# Substitutions in a nanobody modelled against ECU09_1695

The target was the ECU09_1695 protein from Microsporidia: MLPESVSNLYKDLRSVACRFKSPAFGSYFLGKVEDDFKDIKLKSCDGKDERAIERYLEEQGKLLDVLKRQTDIYNMFYDDSSWI

The starting nanobody, numbered sequentially along its chain, was: QVQLQESGGGLVQPGGSLRLSCAASGFTGTVIASSWVRQAPGEGREWVSYIISYTGRTYYADSVKGRFTIARDNVKNTLYLLMDSLKSDDTAVYYCARLIVDEDPDYNYPWSMVWGQGTQVTVSS

Co-folded model of the target and the binder:
């Protein structure tokens, strides 16, 4: 069973990835978020490998910070009729 | 080093057809979208069509819907634009472009747009 911290981070990541107005960036990051979540279920033996969980939380926490900053920048240009 | 090369442009009469090709070589990173952009004399660049790599979904400018088709061949690493029912307003230099993400978390997943050199399409009677 995955820790609540992993589930909460995953939900935050998915929420930010869905805010991209660009279909290209949105589909890429959402796909990455989903694939990484599937991987941690397998690699952690369903939450039993604490070292794998720690690495996931650190790496995905950095990704969340990146996505929070970058969605505003990318959406600014997309709101002005950018299509990609 | 990533390079894109367009081909297939030329002179065609109104109502005619052309197929543009864009060959890609030297790719690193992840291609997340592939597109065609055109620029008519004295105008800015206009997005014509794109295809999302992950979903395969295609998008077209209203001015070309029903007349143009974007397609890809992942084995040959080639992007195509099939242009039918050509009009004089379609006269432009056509560029292919790819949106690439480098999966490097240390640099915040940097991205770039890679452009080809362009191929001229002229629709004239």
């Amino acid at each position: 069973m995955l820790p609540e911290s992993v589930s909460n981070l995953y939900k935050d990541l998915r929420s930010v990835a869905c805010r991209f107005k660009s279909p290209a960036f949105g589909s890429y990051f959402l796909g990455k978020v989903e694939d990484d979540f599937k991987d941690i279920k397998l690699k952690s033996c369903d939450g039993k490998d604490e070292r794998a969980i720690e690495r996931y939380l650190e790496e995905q926490g950095k990704l969340l910070d990146v996505l929070k900053r970058q969605t505003d920048i990318y959406n600014m240009f997309y709101d002005d009729s950018s299509w990609i | 080093q990533v390079q894109l090369q367009e081909s297939g442009g030329g002179l065609v009469q109104p109502g005619g057809s052309l197929r543009l090709s864009c060959a890609a070589s030297g790719f690193t990173g992840t291609v997340i979208a592939s597109s065609w952009v055109r620029q008519a004399p004295g105008e800015g660049r206009e997005w014509v069509s794109y295809i999302i790599s992950y979903t395969g979904r295609t998008y077209y400018a209203d001015s070309v819907k029903g007349r143009f088709t974007i397609a890809r061949d992942n084995v040959k690493n080639t992007l195509y634009l099939l242009m039918d029912s050509l009009k004089s307003d379609d006269t432009a230099v056509y560029y292919c472009a790819r949106l690439i993400v480098d999966e490097d978390p240390d640099y915040n997943y940097p991205w770039s747009m890679v452009w080809g050199q362009g191929t001229q399409v002229t629709v004239s009677s």

Nothing was measured at the bench; all structures and effects on binding were computed predictions.

## Ile32 to Leu, Tyr54 to Arg and Trp111 to Phe

The first trial made one substitution in each binding loop, or CDR, and predicted affinity was lower. Originally, Ile32 lay against the target's Ala24, Phe25 and Tyr28, Tyr54 against its Gly31, and Trp111 against its Phe25 and Tyr74. The variant could not be placed reliably, so the cause stayed open. The starting design remained the incumbent, the best so far.

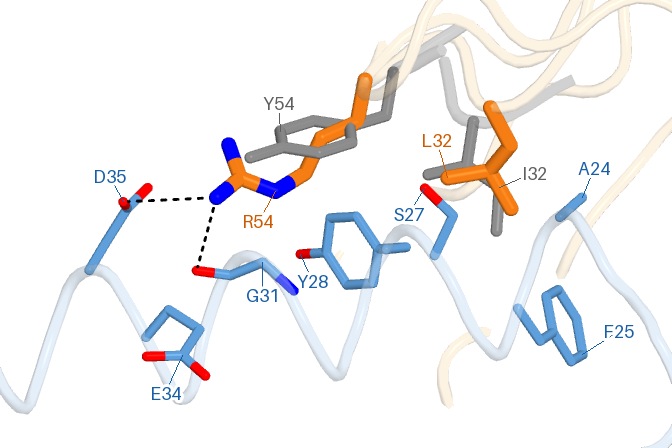
Ile32 to Leu and Tyr54 to Arg near target Phe25, Tyr28 and Gly31, with old side chains gray, new ones orange and target residues blue. In every panel, a dashed line is a polar contact in that particular model; the text follows the consensus of the predictions, so the two can differ.

## Tyr109 to Gln

Glutamine at this CDR3 position ranked lower. The tyrosine had rested on the target's Phe29, Lys32 and Leu63. No dependable pose emerged for the variant, but a smaller, polar side chain probably could not replace the ring's broad packing surface.

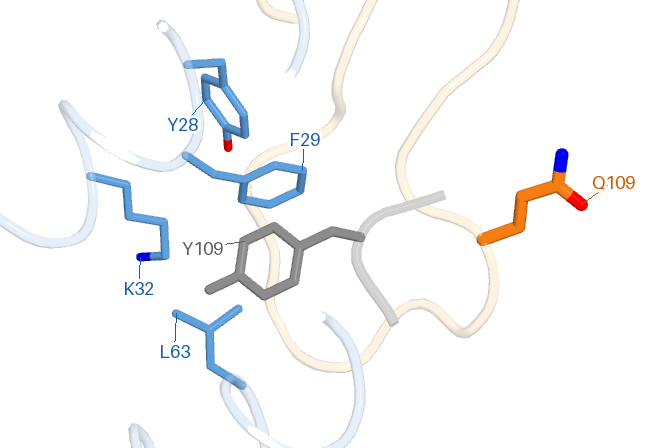
Tyr109 to Gln, overlaid on the earlier pose, near target Phe29, Lys32 and Leu63.

## Ile52 to Leu and Thr55 to Asp

The predicted effect of this CDR2 pair was positive, and it became the incumbent. Leucine covered the target's Pro23 and Ala24, as isoleucine had. Thr55 had grazed target Ser27, whereas aspartate found no lasting partner. These contacts did not explain the gain.

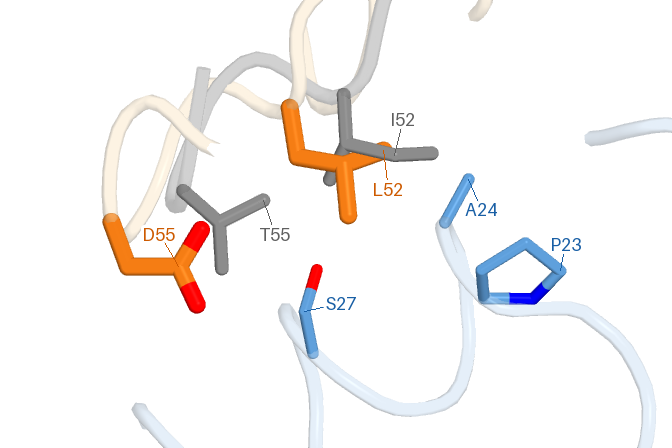
Ile52 to Leu and Thr55 to Asp beside target Pro23, Ala24 and Ser27.

## Ala33 to Lys

Lysine here in CDR1 left the ranking essentially unchanged and was not kept. Alanine had only brushed the target's Ala24 and Ile84; lysine packed against that Ala24 and hydrogen-bonded to the backbone of target Trp83. The cost of taking a charge out of water may have offset the added contacts.

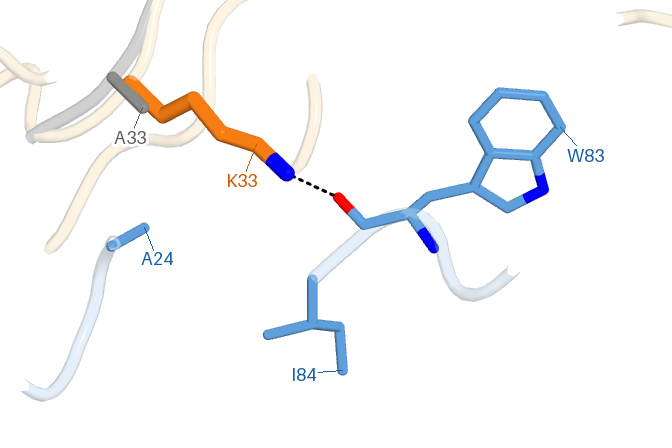
Ala33 to Lys with target Ala24, Trp83 and Ile84.

## Ile32 to Leu, Leu52 to Ile and Trp111 to Phe

The calculation strongly disfavored this combination. Position 32 lost the target's Ala24, and position 52 its Pro23. Phe111 still met target Phe25 and Tyr74 but, lacking the indole NH, lost the incumbent's hydrogen bond to that tyrosine. Each substitution was conservative, yet each gave something up.

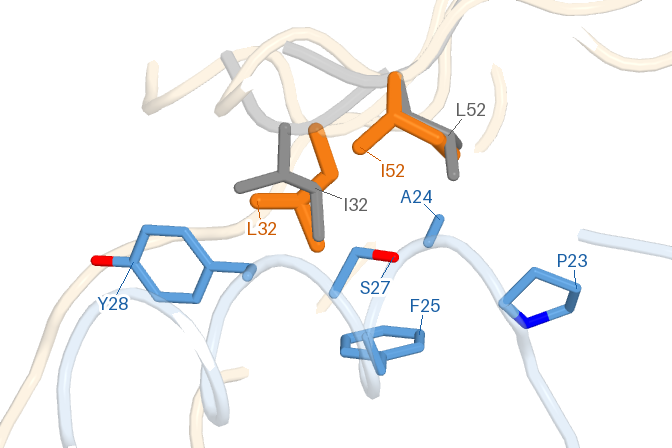
Ile32 to Leu and Leu52 to Ile near target Pro23, Ala24, Phe25 and Tyr28.

## Leu52 to Phe and Tyr59 to Thr

Predicted affinity was far lower with these CDR2 substitutions. Phe52 stayed on the target's Pro23 and Ala24, and Thr59 leaned on its Trp83, which tyrosine had only skimmed. The contacts offered no clear cause, although a ring at 52 may have been too bulky.

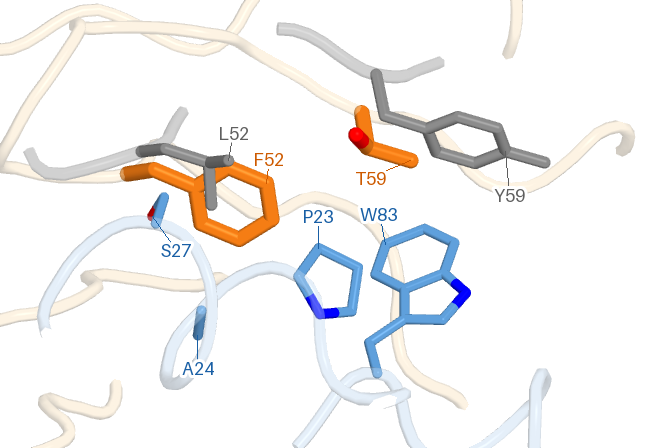
Leu52 to Phe and Tyr59 to Thr with target Pro23, Ala24 and Trp83.

## Leu52 to Ser and Tyr54 to Asn

Two smaller, polar residues in CDR2 ranked far lower, with no trustworthy pose. In the incumbent, Leu52 covered target Pro23 and Ala24, while Tyr54 met target Gly31 and hydrogen-bonded to target Asp35. Shortening both plausibly loosened the loop's hold on that helix.

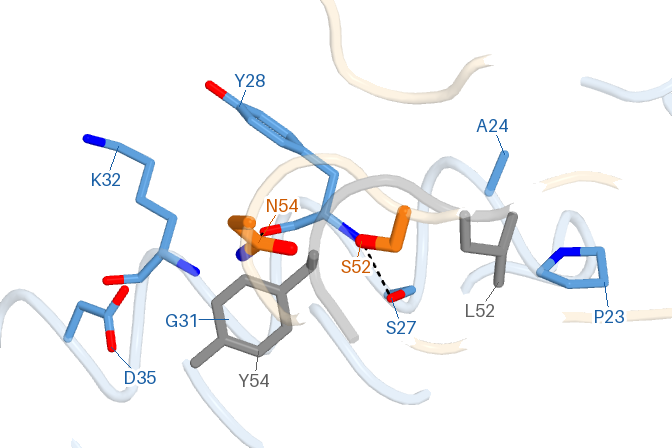
Leu52 to Ser and Tyr54 to Asn near target Pro23, Ala24, Gly31 and Asp35.

## Val101 to Ile

Isoleucine in this CDR3 position was about neutral, so valine stayed. Both touched the target's Phe25 and Tyr28, and isoleucine also reached its Phe29. This aromatic patch apparently had room for another carbon without rewarding it.

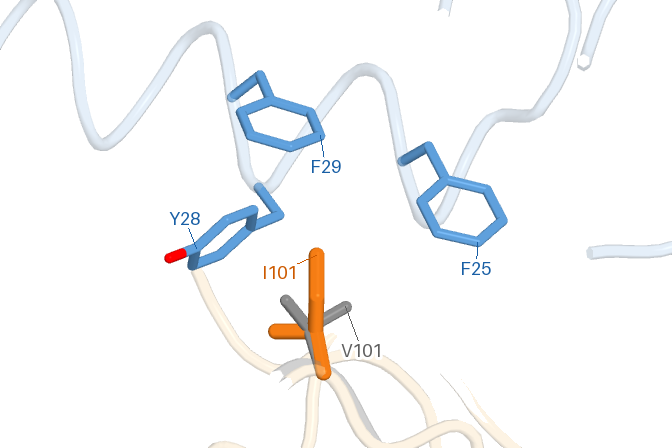
Val101 to Ile against target Phe25, Tyr28 and Phe29.

## Glu103 to Met, Pro105 to Ile and Asn108 to Tyr

This CDR3 trial had a large negative predicted effect. Glu103's hydrogen bond to target Tyr28 disappeared, as did Asn108's to target Arg69 and Pro105's faint touch on target Val66. A backbone hydrogen bond linked Tyr108 with target Gln70, but the binder's Tyr109 left the target's Phe29, Lys32 and Leu63, suggesting that the loop had shifted.

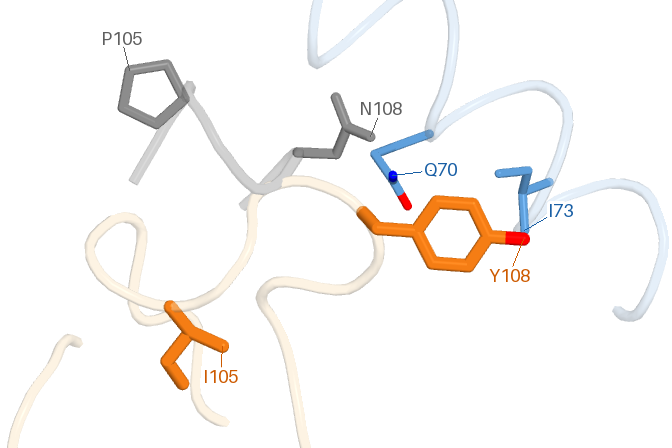
Pro105 to Ile and Asn108 to Tyr near target Gln70 and Ile73, with the old binder overlaid on the new pose.

## Ile32 to Leu, Trp111 to Phe and Met113 to Ser

This variant ranked far below the incumbent. Leu32 kept isoleucine's partners this time, but Phe111 again lacked the hydrogen bond to target Tyr74, and Ser113, in CDR3, gave up methionine's contact with target Ile84. Every trial pairing Leu32 with Phe111 had ranked lower, without separating their effects.

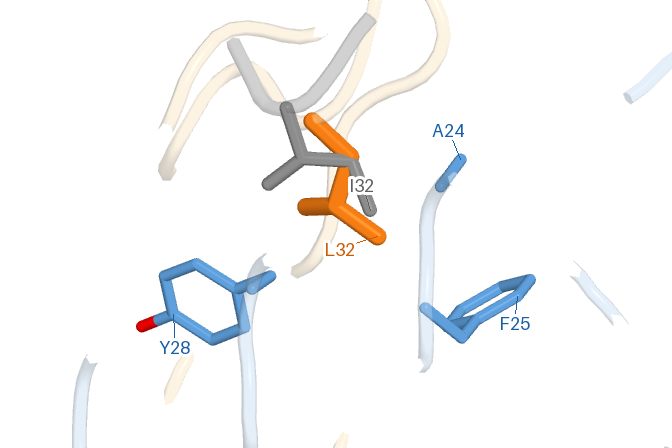
Ile32 to Leu beside target Ala24, Phe25 and Tyr28.

## Met113 to Ile

With isoleucine at 113, predicted affinity was higher, and the substitution was carried forward. Methionine had reached only Ile84 in the target's terminal loop; isoleucine engaged its Trp83 too. The binder's Ala33 and Ser35 also met that tryptophan, and its Trp47 hydrogen-bonded to the backbone of target Asp80. A branched, less flexible hydrophobe may have seated this tail better.

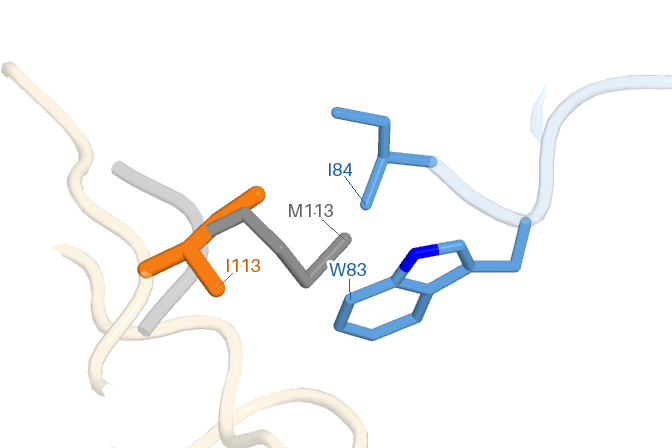
Met113 to Ile with target Trp83 and Ile84.

## Ile32 to Phe

Phenylalanine at this CDR1 position was heavily disfavored. It kept the target's Phe25 and Tyr28 but exchanged its Ala24 for Phe29. Meanwhile, the binder's Val101 lost target Tyr28 and its Tyr109 lost target Lys32, as though the ring had crowded CDR3.

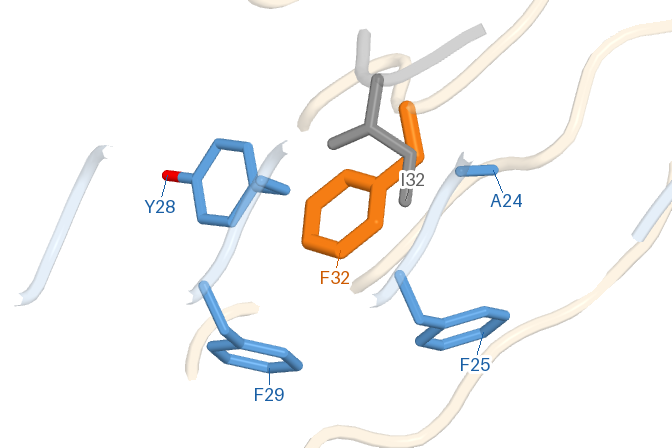
Ile32 to Phe among target Ala24, Phe25, Tyr28 and Phe29.

## Leu52 to Trp

Tryptophan at 52 lowered predicted affinity sharply. It still lay on target Pro23 and Ala24, but the binder's Tyr59 lost that proline, and its Trp47 parted from target Asp80 and Ser81. Made alone, this substitution strengthened the inference that large rings fitted poorly here.

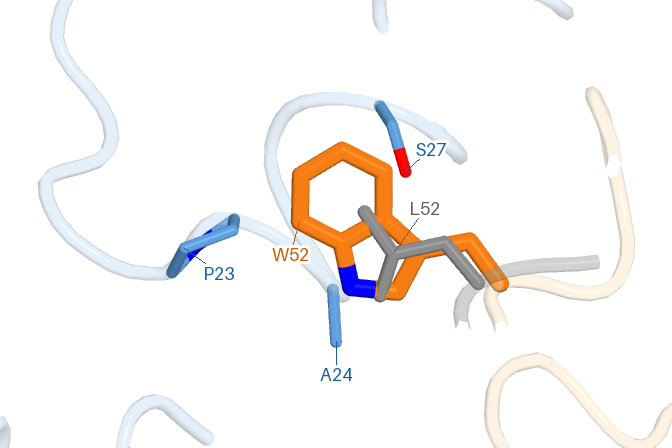
Leu52 to Trp beside target Pro23, Ala24 and Ser27.

## Leu52 to Gly and Leu99 to Ile

The predicted effect was strongly negative, and the pose was uncertain. Glycine removed the side chain covering target Pro23 and Ala24. Isoleucine moved the branch point of a CDR3 residue that had bridged target Phe25, Trp83 and Ile84. Either could have been responsible.

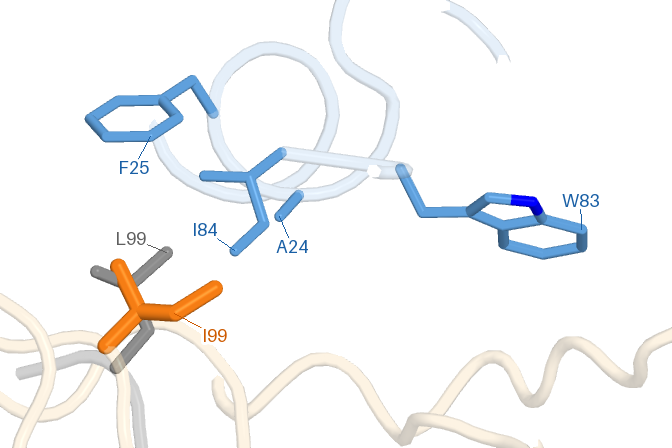
Leu99 to Ile near target Phe25, Trp83 and Ile84.

## Tyr50 to Met, Leu52 to Ile and Tyr54 to Arg

The calculation favored this CDR2 combination, making it the incumbent. Met50 retained the target's Trp83, and Ile52 its Pro23 and Ala24. Arg54 stayed against target Gly31 and replaced tyrosine's hydrogen bond to target Asp35 with a salt bridge. That charge pairing was a plausible contributor, though no trial isolated it.

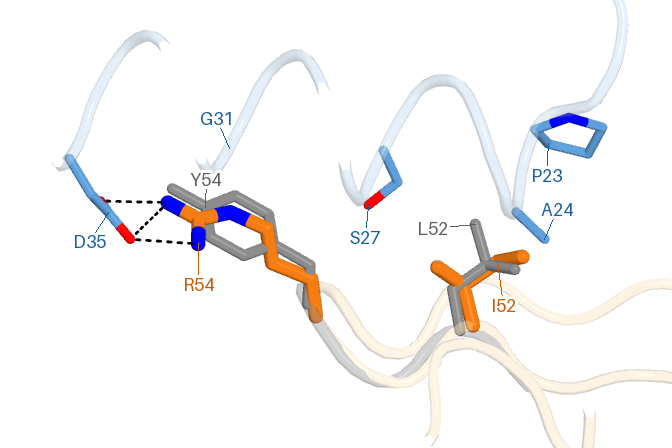
Leu52 to Ile and Tyr54 to Arg with target Pro23, Ala24, Gly31 and Asp35.

## Met50 to Leu, Asp55 to Leu and Trp111 to Ile

These aliphatic replacements ranked far lower. Leu50 kept target Trp83, and Leu55 settled against target Ser27, which aspartate had scarcely reached. Ile111 still touched the target's Phe25 and Tyr74 but could not hydrogen-bond to the latter. Suspicion again fell on losing Trp111, though it never changed alone.

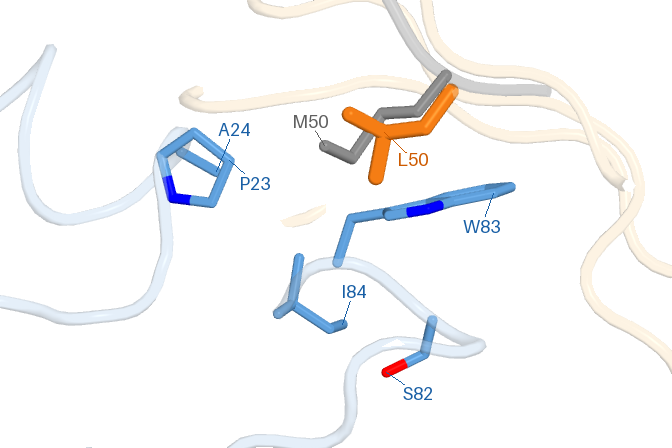
Met50 to Leu near target Ser82, Trp83 and Ile84.

## Arg54 to Thr, Pro105 to Val and Asn108 to Gln

Predicted affinity fell steeply in this trial. Thr54 hydrogen-bonded to target Ser27, but the salt bridge to target Asp35 was gone. Neither Val105 nor Gln108 held a steady contact, so Asn108's links to the target's Arg69 and Gln70 vanished too. Losing polar anchors in two loops was a likely explanation.

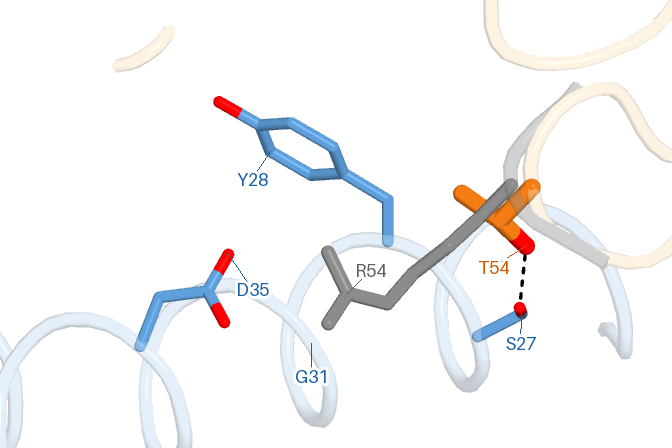
Arg54 to Thr beside target Ser27, Gly31 and Asp35.

## Asn108 to Tyr

On its own, tyrosine at 108 had a negative predicted effect. It spread across the target's Val66, Arg69 and Gln70 but lost asparagine's hydrogen bond to that arginine. Broader packing apparently did not repay the loss.

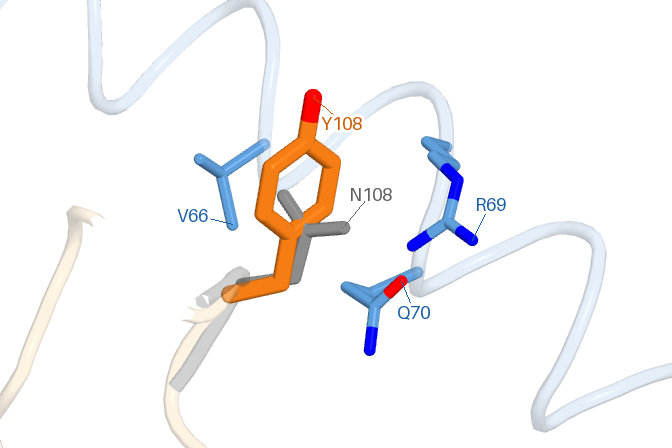
Asn108 to Tyr against target Val66, Arg69 and Gln70.

## Arg54 to Lys and Tyr59 to Gly

This CDR2 pair ranked much lower. Lysine preserved the salt bridge to target Asp35, whereas glycine lost tyrosine's contact with target Pro23 and hardly reached target Trp83. The missing ring, or glycine's flexibility, seemed the likelier cause, although lysine could not be cleared.

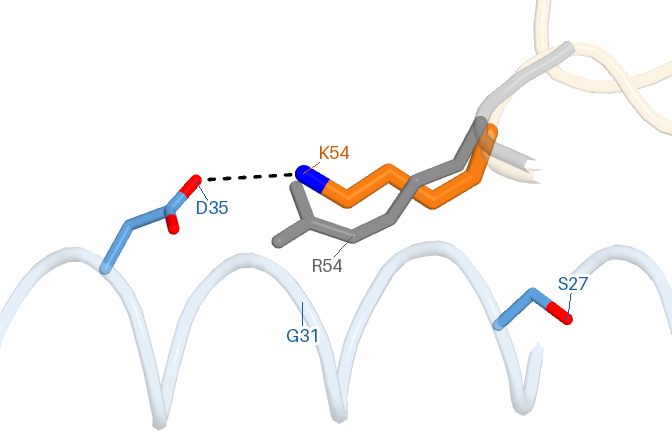
Arg54 to Lys with target Ser27, Gly31 and Asp35.

## Tyr50 to Met, Tyr54 to Arg, Thr55 to Asp and Met113 to Ile

The best design overall carried these four substitutions, with position 52 back at isoleucine. It ranked far higher than the start, and its interface was predicted with confidence.

Its sequence was: QVQLQESGGGLVQPGGSLRLSCAASGFTGTVIASSWVRQAPGEGREWVSMIISRDGRTYYADSVKGRFTIARDNVKNTLYLLMDSLKSDDTAVYYCARLIVDEDPDYNYPWSIVWGQGTQVTVSS

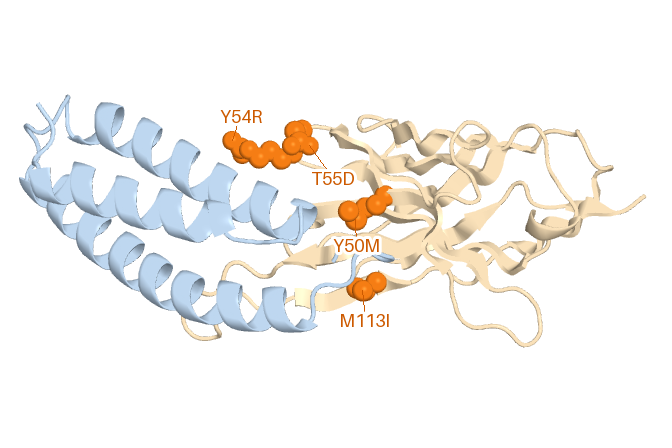
The whole final complex, with the target pale blue, the binder pale orange and side chains differing from the start as orange spheres.

## What the predictions favored

The predictions favored a hydrophobic center of moderate side chains: the binder's Ile32, Leu99 and Val101 around target Phe25, and isoleucine or leucine at 52 over target Pro23 and Ala24. Aromatics flanked it, with Tyr59 on the target's Pro23 and Trp83, Tyr109 on its Phe29 and Leu63, and Trp111 on its Phe25 and Tyr74. Toward the target's tail, isoleucine outranked methionine at binder position 113, and Met50 and framework Trp47 supplied packing.

The favored polar pairings joined Arg54 to the target's Asp35, Glu103 to its Tyr28, Asn108 to its Arg69 and Trp111 to its Tyr74.

Single substitutions argued against phenylalanine at binder position 32, tryptophan at 52, tyrosine at 108 and glutamine at 109. Combined ones cautioned, less directly, against tiny residues at 52 or 59 and against replacing Trp111. Extra contacts alone did not reliably raise predicted affinity.